# Mutating a minibinder against a PhiE125 gp8 family phage protein

An arginine on a target loop, with a long side chain that offers both a greasy stem and a charged tip, was the most distinctive residue of this site. The target was a PhiE125 gp8 family phage protein from Hyphomonadaceae, possibly a single domain of it, and the binder was a 64-residue minibinder. All structures and binding effects here were computed, not measured, so read them as predictions.

Target sequence: MNNLTVISPPDGEALSLGAAKDYLRIGHAGEDELVTGLIASARARLEAETGLALLTRTVKRWFDRWPSGVTRTGMRLVPGPASALVSVETVDADGAAQLYTARFALSGGRLVALPSIPPGGNADVTFVTGFGAAADVPEDLVQALKRLVLAAYRRERGEALPDEVRDILAARRERRL

Starting binder: GKTPYDYDLSKLDIKIYVQVVDMSLEWAKENGESFSEDGDENEEFDRIMLNVYRKEFVLSGLAQ

The two are predicted to dock like this:
Amino acid sequence: MNNLTVISPPDGEALSLGAAKDYLRIGHAGEDELVTGLIASARARLEAETGLALLTRTVKRWFDRWPSGVTRTGMRLVPGPASALVSVETVDADGAAQLYTARFALSGGRLVALPSIPPGGNADVTFVTGFGAAADVPEDLVQALKRLVLAAYRRERGEALPDEVRDILAARRERRL
Amino acid sequence: GKTPYDYDLSKLDIKIYVQVVDMSLEWAKENGESFSEDGDENEEFDRIMLNVYRKEFVLSGLAQ
């Protein structure tokens, strides 16, 4: 089941069209639509591989069962970095909603719950996540974006993904929930 | 006073509970113990939380 919904999407991209074109050494507008698409694809790939949201957005995740540690050390919310908890809501089979937000708190990107929460069930967690605006995105992720765009641009000519990009993505995947 | 095992942490306000969790993680790190952020169940961590709550909130007068 798809368990993530974007409630309030971000405006634009972390990597601007101009910055991408500068990196690709393109001095004309003839490929603007292509490069715009490559930026979106690179961002989607980066976010999927790292579990991060580059630009801040509000998302909702559905949980059919709480991870065992949510009432102890907590669970890291994905995508990260989560900065604010908006709500925790249970929706039963009859469609009745109950708010449990007061039994949960966000600390350092981790969702922590009182031991007295229901043991399981259908729950929607709505939270704010992302680094902020484009200027707030860590530089290593911006560089990975540029390299992913370049690799995608070259891939229309049969070239492989550079090892440096793979190393950056791997380093970000090592973060735990 | 009560012993560490006399406290029911499930009845705390969530803001206090989170502080107990975070202080317990820091105490464990300072004492060479490691607990997963994905929150594996652990009787030792529960004991640390009870001790932290007693020392930092009950005995200090912060548990109101």
């Amino acid at each position: 089941m798809n368990n993530l919904t974007v409630i309030s999407p971000p405006d634009g991209e972390a990597l601007s069209l101009g910055a991408a074109k500068d990196y690709l050494r393109i001095g004309h507008a003839g490929e603007d639509e292509l490069v715009t698409g490559l930026i979106a694809s690179a961002r989607a790939r980066l976010e999927a591989e790292t579990g991060l949201a580059l630009l801040t957005r509000t998302v909702k995740r559905w949980f059919d069962r709480w991870p065992s540690g949510v009432t102890r050390t907590g669970m890291r919310l994905v995508p990260g970095p989560a900065s604010a908890l908006v709500s925790v809501e249970t929706v039963d089979a009859d469609g009745a909603a109950q708010l449990y937000t007061a039994r949960f708190a966000l600390s350092g990107g981790r969702l922590v719950a009182l031991p007295s929460i229901p043991p399981g069930g259908n729950a929607d967690v709505t939270f704010v996540t992302g680094f902020g605006a484009a200027a707030d995105v860590p530089e290593d992720l911006v560089q990975a974006l540029k390299r992913l765009v370049l690799a995608a641009y070259r891939r229309e000519r049969g070239e492989a993904l550079p090892d440096e990009v793979r190393d950056i993505l791997a380093a970000r995947r090592e973060r735990r929930l | 006073g009560k012993t560490p095992y006399d406290y029911d942490l499930s009845k705390l306000d969530i803001k206090i509970y989170v502080q107990v969790v975070d202080m317990s993680l820091e105490w464990a790190k300072e004492n060479g113990e490691s607990f997963s952020e994905d929150g594996d169940e652990n009787e030792e961590f529960d004991r640390i939380m009870l001790n932290v709550y007693r020392k930092e909130f009950v005995l200090s007068g912060l548990a109101q």

The binder's first helix lay against target residues 103–115 and reached the loop bearing that arginine, Arg72. The binder's middle loop and second helix also met this target loop. A script chose the mutations, and each design was compared with the reference, the best design up to that point.

## 1. Glu37Ser

Glu37, in the binder's middle loop, formed a salt bridge with target Arg76 and rested against target Arg110. Predicted binding under Glu37Ser was severely impaired.

The variant could not be placed reliably on the target. Serine is short and neutral, so it probably could not replace an acid reaching toward these arginines.

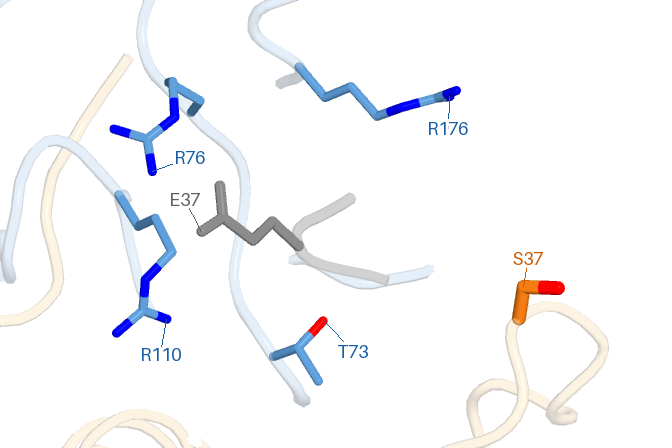
Glu37Ser overlaid on the earlier pose near target Thr73, Arg76, Arg110 and Arg176, with the old side chain gray, the new one orange and target residues blue. Dashes in these pictures mark polar contacts in a single prediction; the text counts only contacts that most of the models share.

## 2. Ser36His + Glu41Asp + Arg54Phe + Glu56Asp

In the binder's middle loop, Ser36 hydrogen-bonded through its backbone to target Thr73, and Glu41 grazed target Ser68. Arg54 and Glu56, in the second helix, had no lasting target contact. With the reference as the baseline, these mutations raised predicted affinity, and the design became the new reference.

His36 kept the backbone bond, while the other new residues made no consistent contact. Nothing at the mutated positions explained the gain, and no single mutation could be credited.

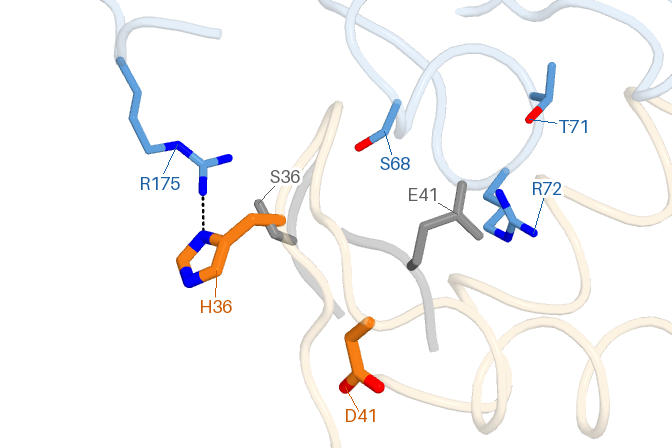
Ser36His and Glu41Asp with target Ser68, Thr71, Arg72 and Arg175.

## 3. Leu12Trp + Val21Tyr + His36Tyr + Asp38Val

Binder Leu12 brushed target Leu114, and Val21, in the first helix, leaned on target Arg72. His36 held its backbone bond to target Thr73, while Asp38 paired backbones with target Gly74 and touched Met75. With these mutations, the binder ended up binding far worse in the model.

No trustworthy complex emerged. Larger aromatic rings may have crowded the interface, or the branched valine may have strained the loop, but the effects could not be separated.

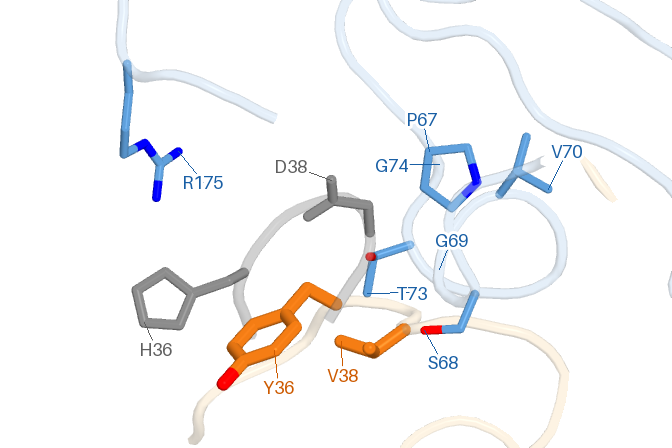
Asp38Val and His36Tyr overlaid on the earlier pose, with target Ser68, Gly69, Thr73, Gly74 and Arg175.

## 4. Glu37Ser

In the current reference, binder Glu37 lay against target Arg76 and Arg110, forming both a salt bridge and a hydrogen bond to the Arg76 backbone. Glu37Ser was flagged for a large predicted loss of affinity.

Again the binder found no dependable position. The same result in two backgrounds suggested that serine lacked the reach or charge that served this loop.

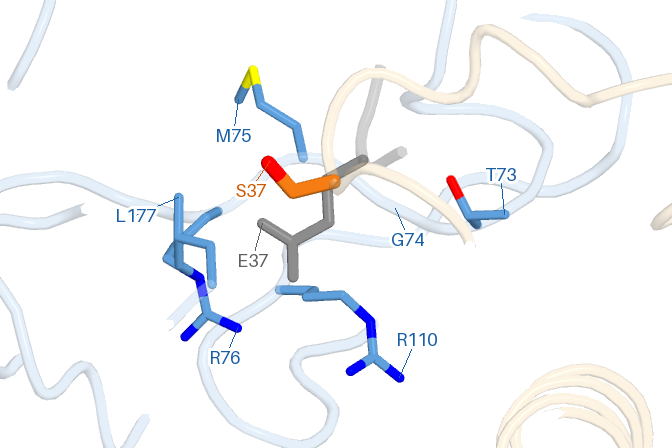
Glu37Ser with target Thr73, Gly74, Met75, Arg76, Arg110 and Leu177.

## 5. Ile14Trp + Asp40Gln + Asn42Asp + Asp46Gln

Ile14, in the binder's first helix, nestled among target Arg103, Phe104, Ala105, Ala113 and Leu114. Binder Asp40 hydrogen-bonded to target Ser68, Asn42 touched target Arg72, and Asp46 formed a salt bridge with that arginine. Given these mutations, the model expected greatly diminished binding.

The arrangement of the complex became uncertain. Tryptophan may have been too large for the isoleucine's niche, and glutamine at 46 could not form a salt bridge, though neither change was tested alone.

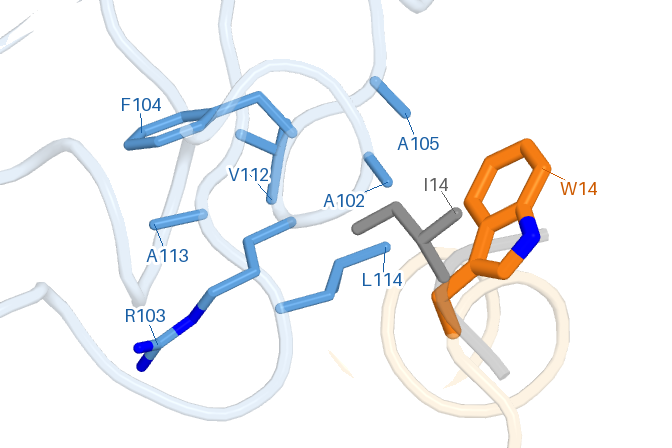
Ile14Trp with target Arg103, Phe104, Ala105, Val112, Ala113 and Leu114.

## 6. Leu12Ser

Binder Leu12, in the loop before the first helix, made only glancing contact with target Leu114. Leu12Ser was classed as strongly affinity-reducing in the prediction.

No reliable binding mode remained, which so faint a contact did not explain. The leucine may have supported the binder's own fold in a way that a small polar residue could not.

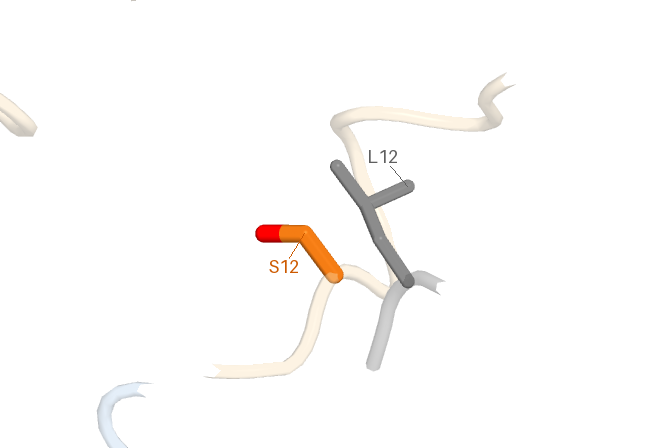
Leu12Ser overlaid on the earlier pose, with no target residue near enough to draw.

## 7. Leu25Tyr

Leu25, in the binder's first helix, sat against target Thr73. Modelled binding under Leu25Tyr was badly impaired.

The variant did not settle convincingly on the target. Threonine's methyl group suits an aliphatic neighbor, and tyrosine's long, rigid ring may not have fitted the same space.

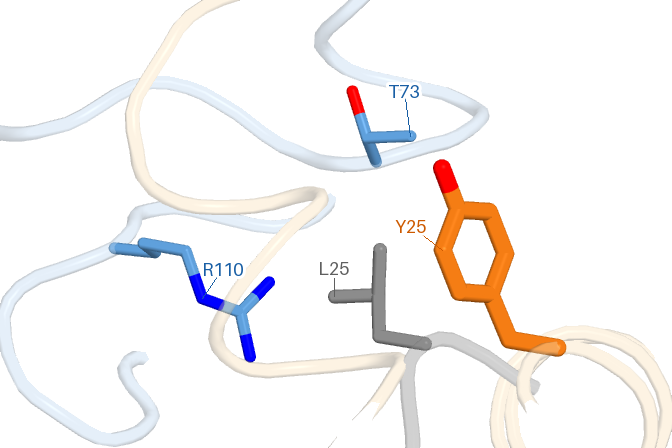
Leu25Tyr overlaid on the earlier pose, with target Thr73 and Arg110.

## 8. Glu33Tyr

Glu33, in the binder's middle loop, had no persistent contact with the target. Relative to the reference, Glu33Tyr raised predicted affinity by a large margin and was carried forward in the new reference.

Tyr33 made no steady contact either, but the interface shifted further along the loop. Binder Gly39 gained a backbone pairing with target Gly74, and Asp40 now lay against target Thr73 and bonded to it through its backbone. Meanwhile, binder Glu37 lost its contacts with target Arg76 and Arg110. The tyrosine probably acted indirectly, favoring a loop shape that fitted the target better.

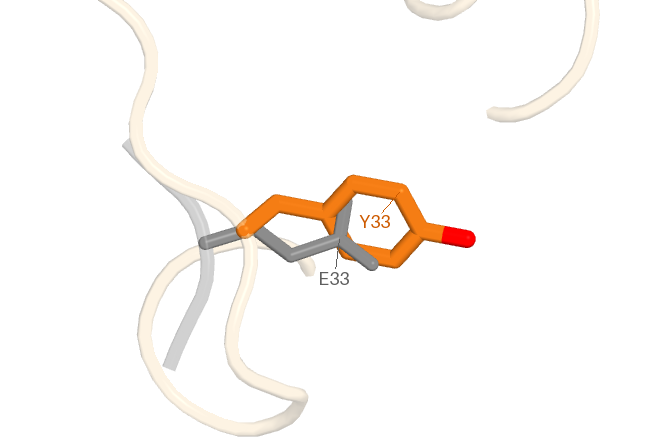
Glu33Tyr, with no target residue within drawing range.

## 9. Ile14Glu

Binder Ile14 was now cradled by target Arg103, Phe104, Ala105 and Leu114. As for Ile14Glu, the binder was predicted to end up binding much worse.

The model could not position it with confidence. Despite the nearby arginine, this patch was largely nonpolar, and burying a carboxylate there would likely cost favorable contacts with water.

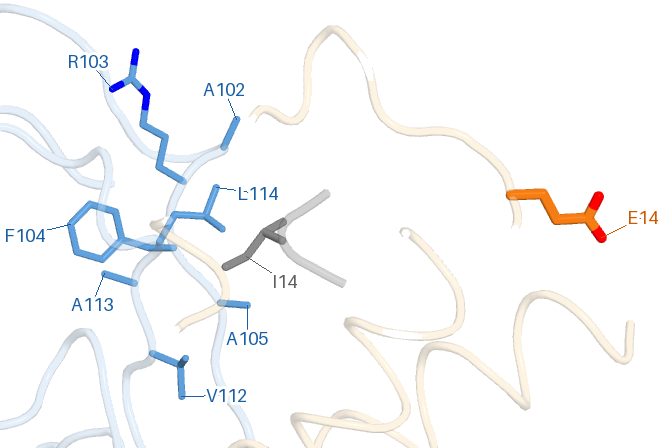
Ile14Glu overlaid on the earlier pose, with target Arg103, Phe104, Ala105, Val112, Ala113 and Leu114.

## 10. His36Ser + Asp40Glu + Asp41Tyr + Leu62Glu

Binder His36 and Asp40 both made backbone bonds to target Thr73, with His36 also touching target Arg176. Binder Asp41 now lay against target Ser68, hydrogen-bonded to the Gly69 backbone, and held Arg72 through a salt bridge and its own backbone. Binder Leu62 had no regular target contact. The prediction flagged this combination for a steep loss of affinity.

Ser36 kept the backbone bond but lost Arg176, while Glu40 and Glu62 made no stable contact. Tyr41 merely rested on Arg72. Losing the polar network around positions 40 and 41 was a plausible cause, although no mutation was isolated.

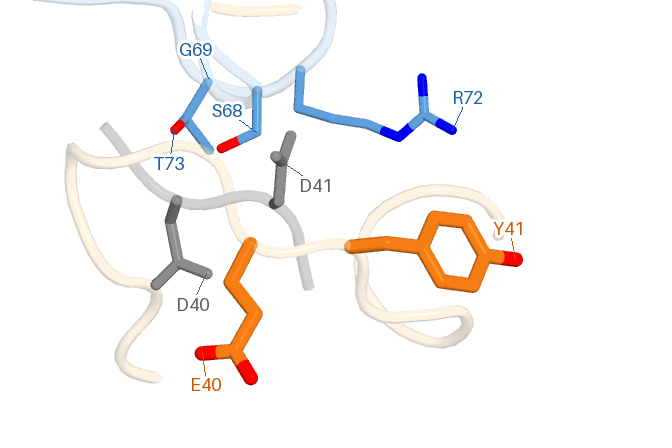
Asp41Tyr and Asp40Glu with target Ser68, Gly69, Arg72 and Thr73.

## 11. Asp46Trp

Asp46, in the binder's second helix, lay against target Arg72 and formed a salt bridge with it. Given Asp46Trp, the model expected sharply diminished binding.

Trp46 still touched the arginine, but the salt bridge was gone, as was the backbone bond from binder Asp41 to Arg72. Aromatic rings can stack against arginine, yet here that apparently could not replace an opposite charge.

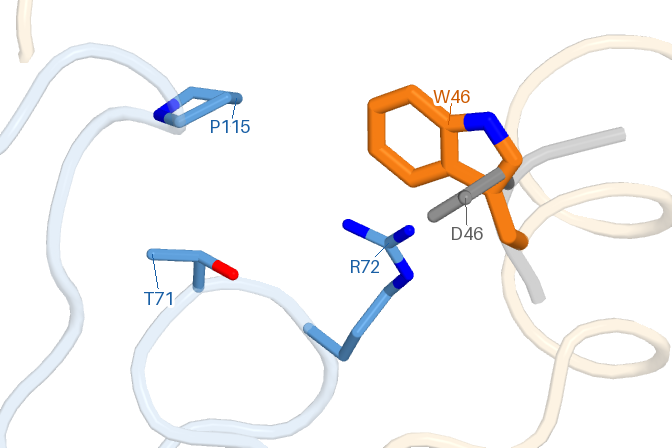
Asp46Trp with target Thr71, Arg72 and Pro115.

## 12. Leu25Gly

Binder Leu25 still rested on target Thr73. The calculation classed Leu25Gly as heavily affinity-reducing.

No credible complex was found. Glycine removes the packing surface and tends to destabilize helices. Together with the tyrosine result, this suggested a position that needed a medium-sized nonpolar side chain.

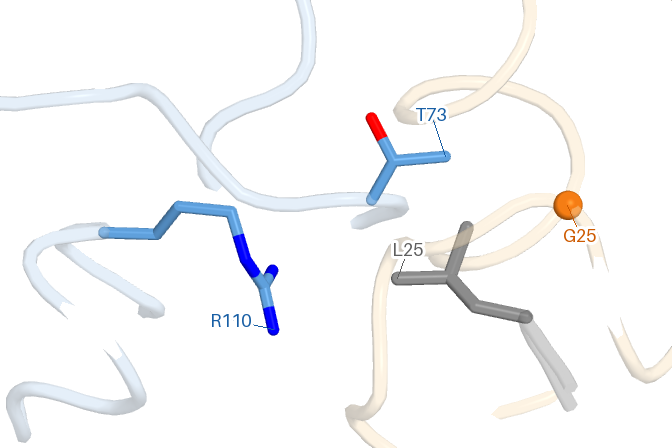
Leu25Gly overlaid on the earlier pose, with target Thr73 and Arg110.

## 13. Asp40Asn

Binder Asp40 lay against target Thr73 and bonded to it through its backbone. Predicted binding under Asp40Asn was impaired.

Asn40 only skimmed target Gly69, Arg72 and Thr73, and binder Asp41 lost its backbone bond to Arg72. Binder Tyr17 and Val21 gained packing on target Thr71 and Arg72, respectively, and Glu37 recovered its salt bridge to target Arg76, but these did not compensate. Since asparagine is close to aspartate in shape, the carboxylate probably helped position the loop.

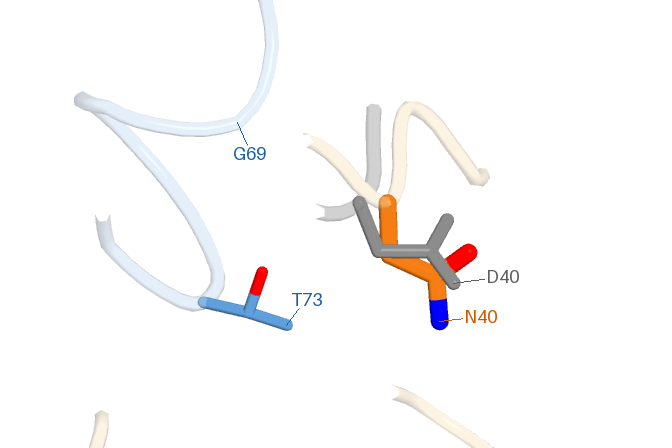
Asp40Asn with target Gly69 and Thr73.

## 14. Asn42Thr

Binder Asn42, in the middle loop, made only light contact with target Arg72. Against the reference, Asn42Thr lowered computed affinity.

Thr42 touched the arginine just as lightly. However, binder Gly39 and Asp40 lost their hold on target Gly74 and Thr73, while Glu37 returned to target Arg76 and Arg110. This largely reversed the shift seen with Glu33Tyr, suggesting that the branched threonine disfavored that loop shape.

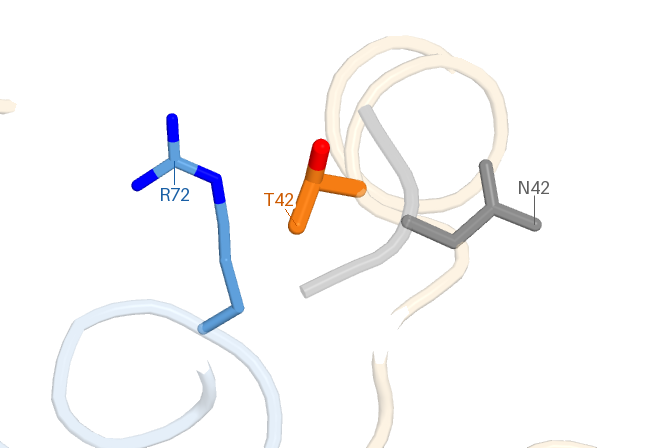
Asn42Thr with target Arg72.

## 15. Glu37Ile + Asp40Ala + Phe45Met + Met49Arg

Binder Glu37 now only brushed target Thr73, Gly74, Arg110 and Leu177, while Asp40 held Thr73. In the second helix, Phe45 covered target Arg72 and Thr73, and Met49 grazed Thr71 and Arg72. With these mutations, the binder was expected to end up binding far worse.

Its placement on the target was unresolved. Removing two acids and adding a positive charge near Arg72 probably suited this basic surface poorly, but the lost phenylalanine ring could also have mattered.

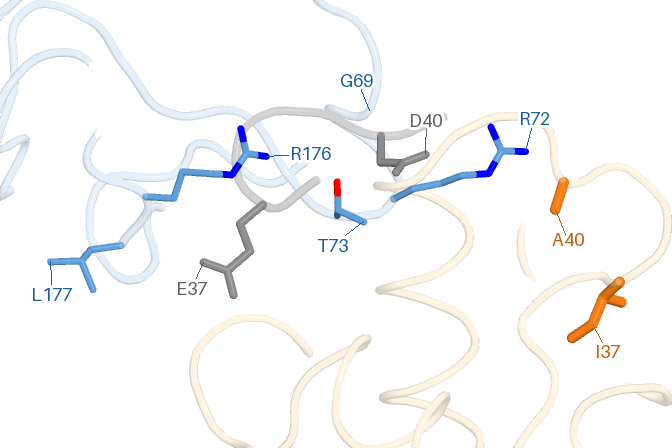
Glu37Ile and Asp40Ala overlaid on the earlier pose, with target Gly69, Arg72, Thr73, Arg176 and Leu177.

## The best design and what the target wants

Design 8 was the best overall, carrying Glu33Tyr + Ser36His + Glu41Asp + Arg54Phe + Glu56Asp. It was predicted to bind far better than the starting design, with a confidently modelled interface.

Final binder: GKTPYDYDLSKLDIKIYVQVVDMSLEWAKENGYSFHEDGDDNEEFDRIMLNVYFKDFVLSGLAQ

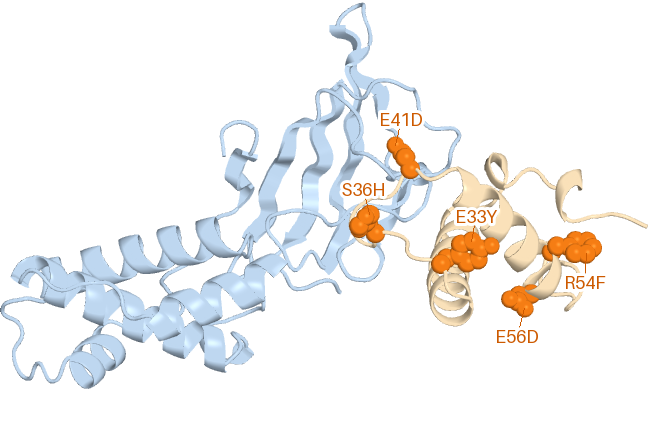
The final complex, with the target pale blue, the binder pale orange and side chains that differ from the start shown as orange spheres.

The predictions favored medium-sized aliphatic residues on the binder's first helix: Ile14 in the patch around target Phe104 and Leu114, and Leu25 against target Thr73. Binder Tyr17, bonded to the target Thr71 backbone, and Asp22, paired with target Ser107 and Arg110, also lined the interface but were never varied.

Around target Arg72, the models favored the short acids Asp41 and Asp46, with Phe45 packing alongside, although only position 46 was tested alone. They also favored a binder loop whose backbone met target Thr73 and Gly74, apparently supported by Tyr33, Asp40 and Asn42.

The changes to avoid, by these predictions, were an acid at binder position 14, a much larger or smaller residue at 25, and loss of the charge at 40 or 46. Serine at 12 or 37 also fared poorly, the latter tested only before the loop shifted. A residue with little target contact was not necessarily free to change.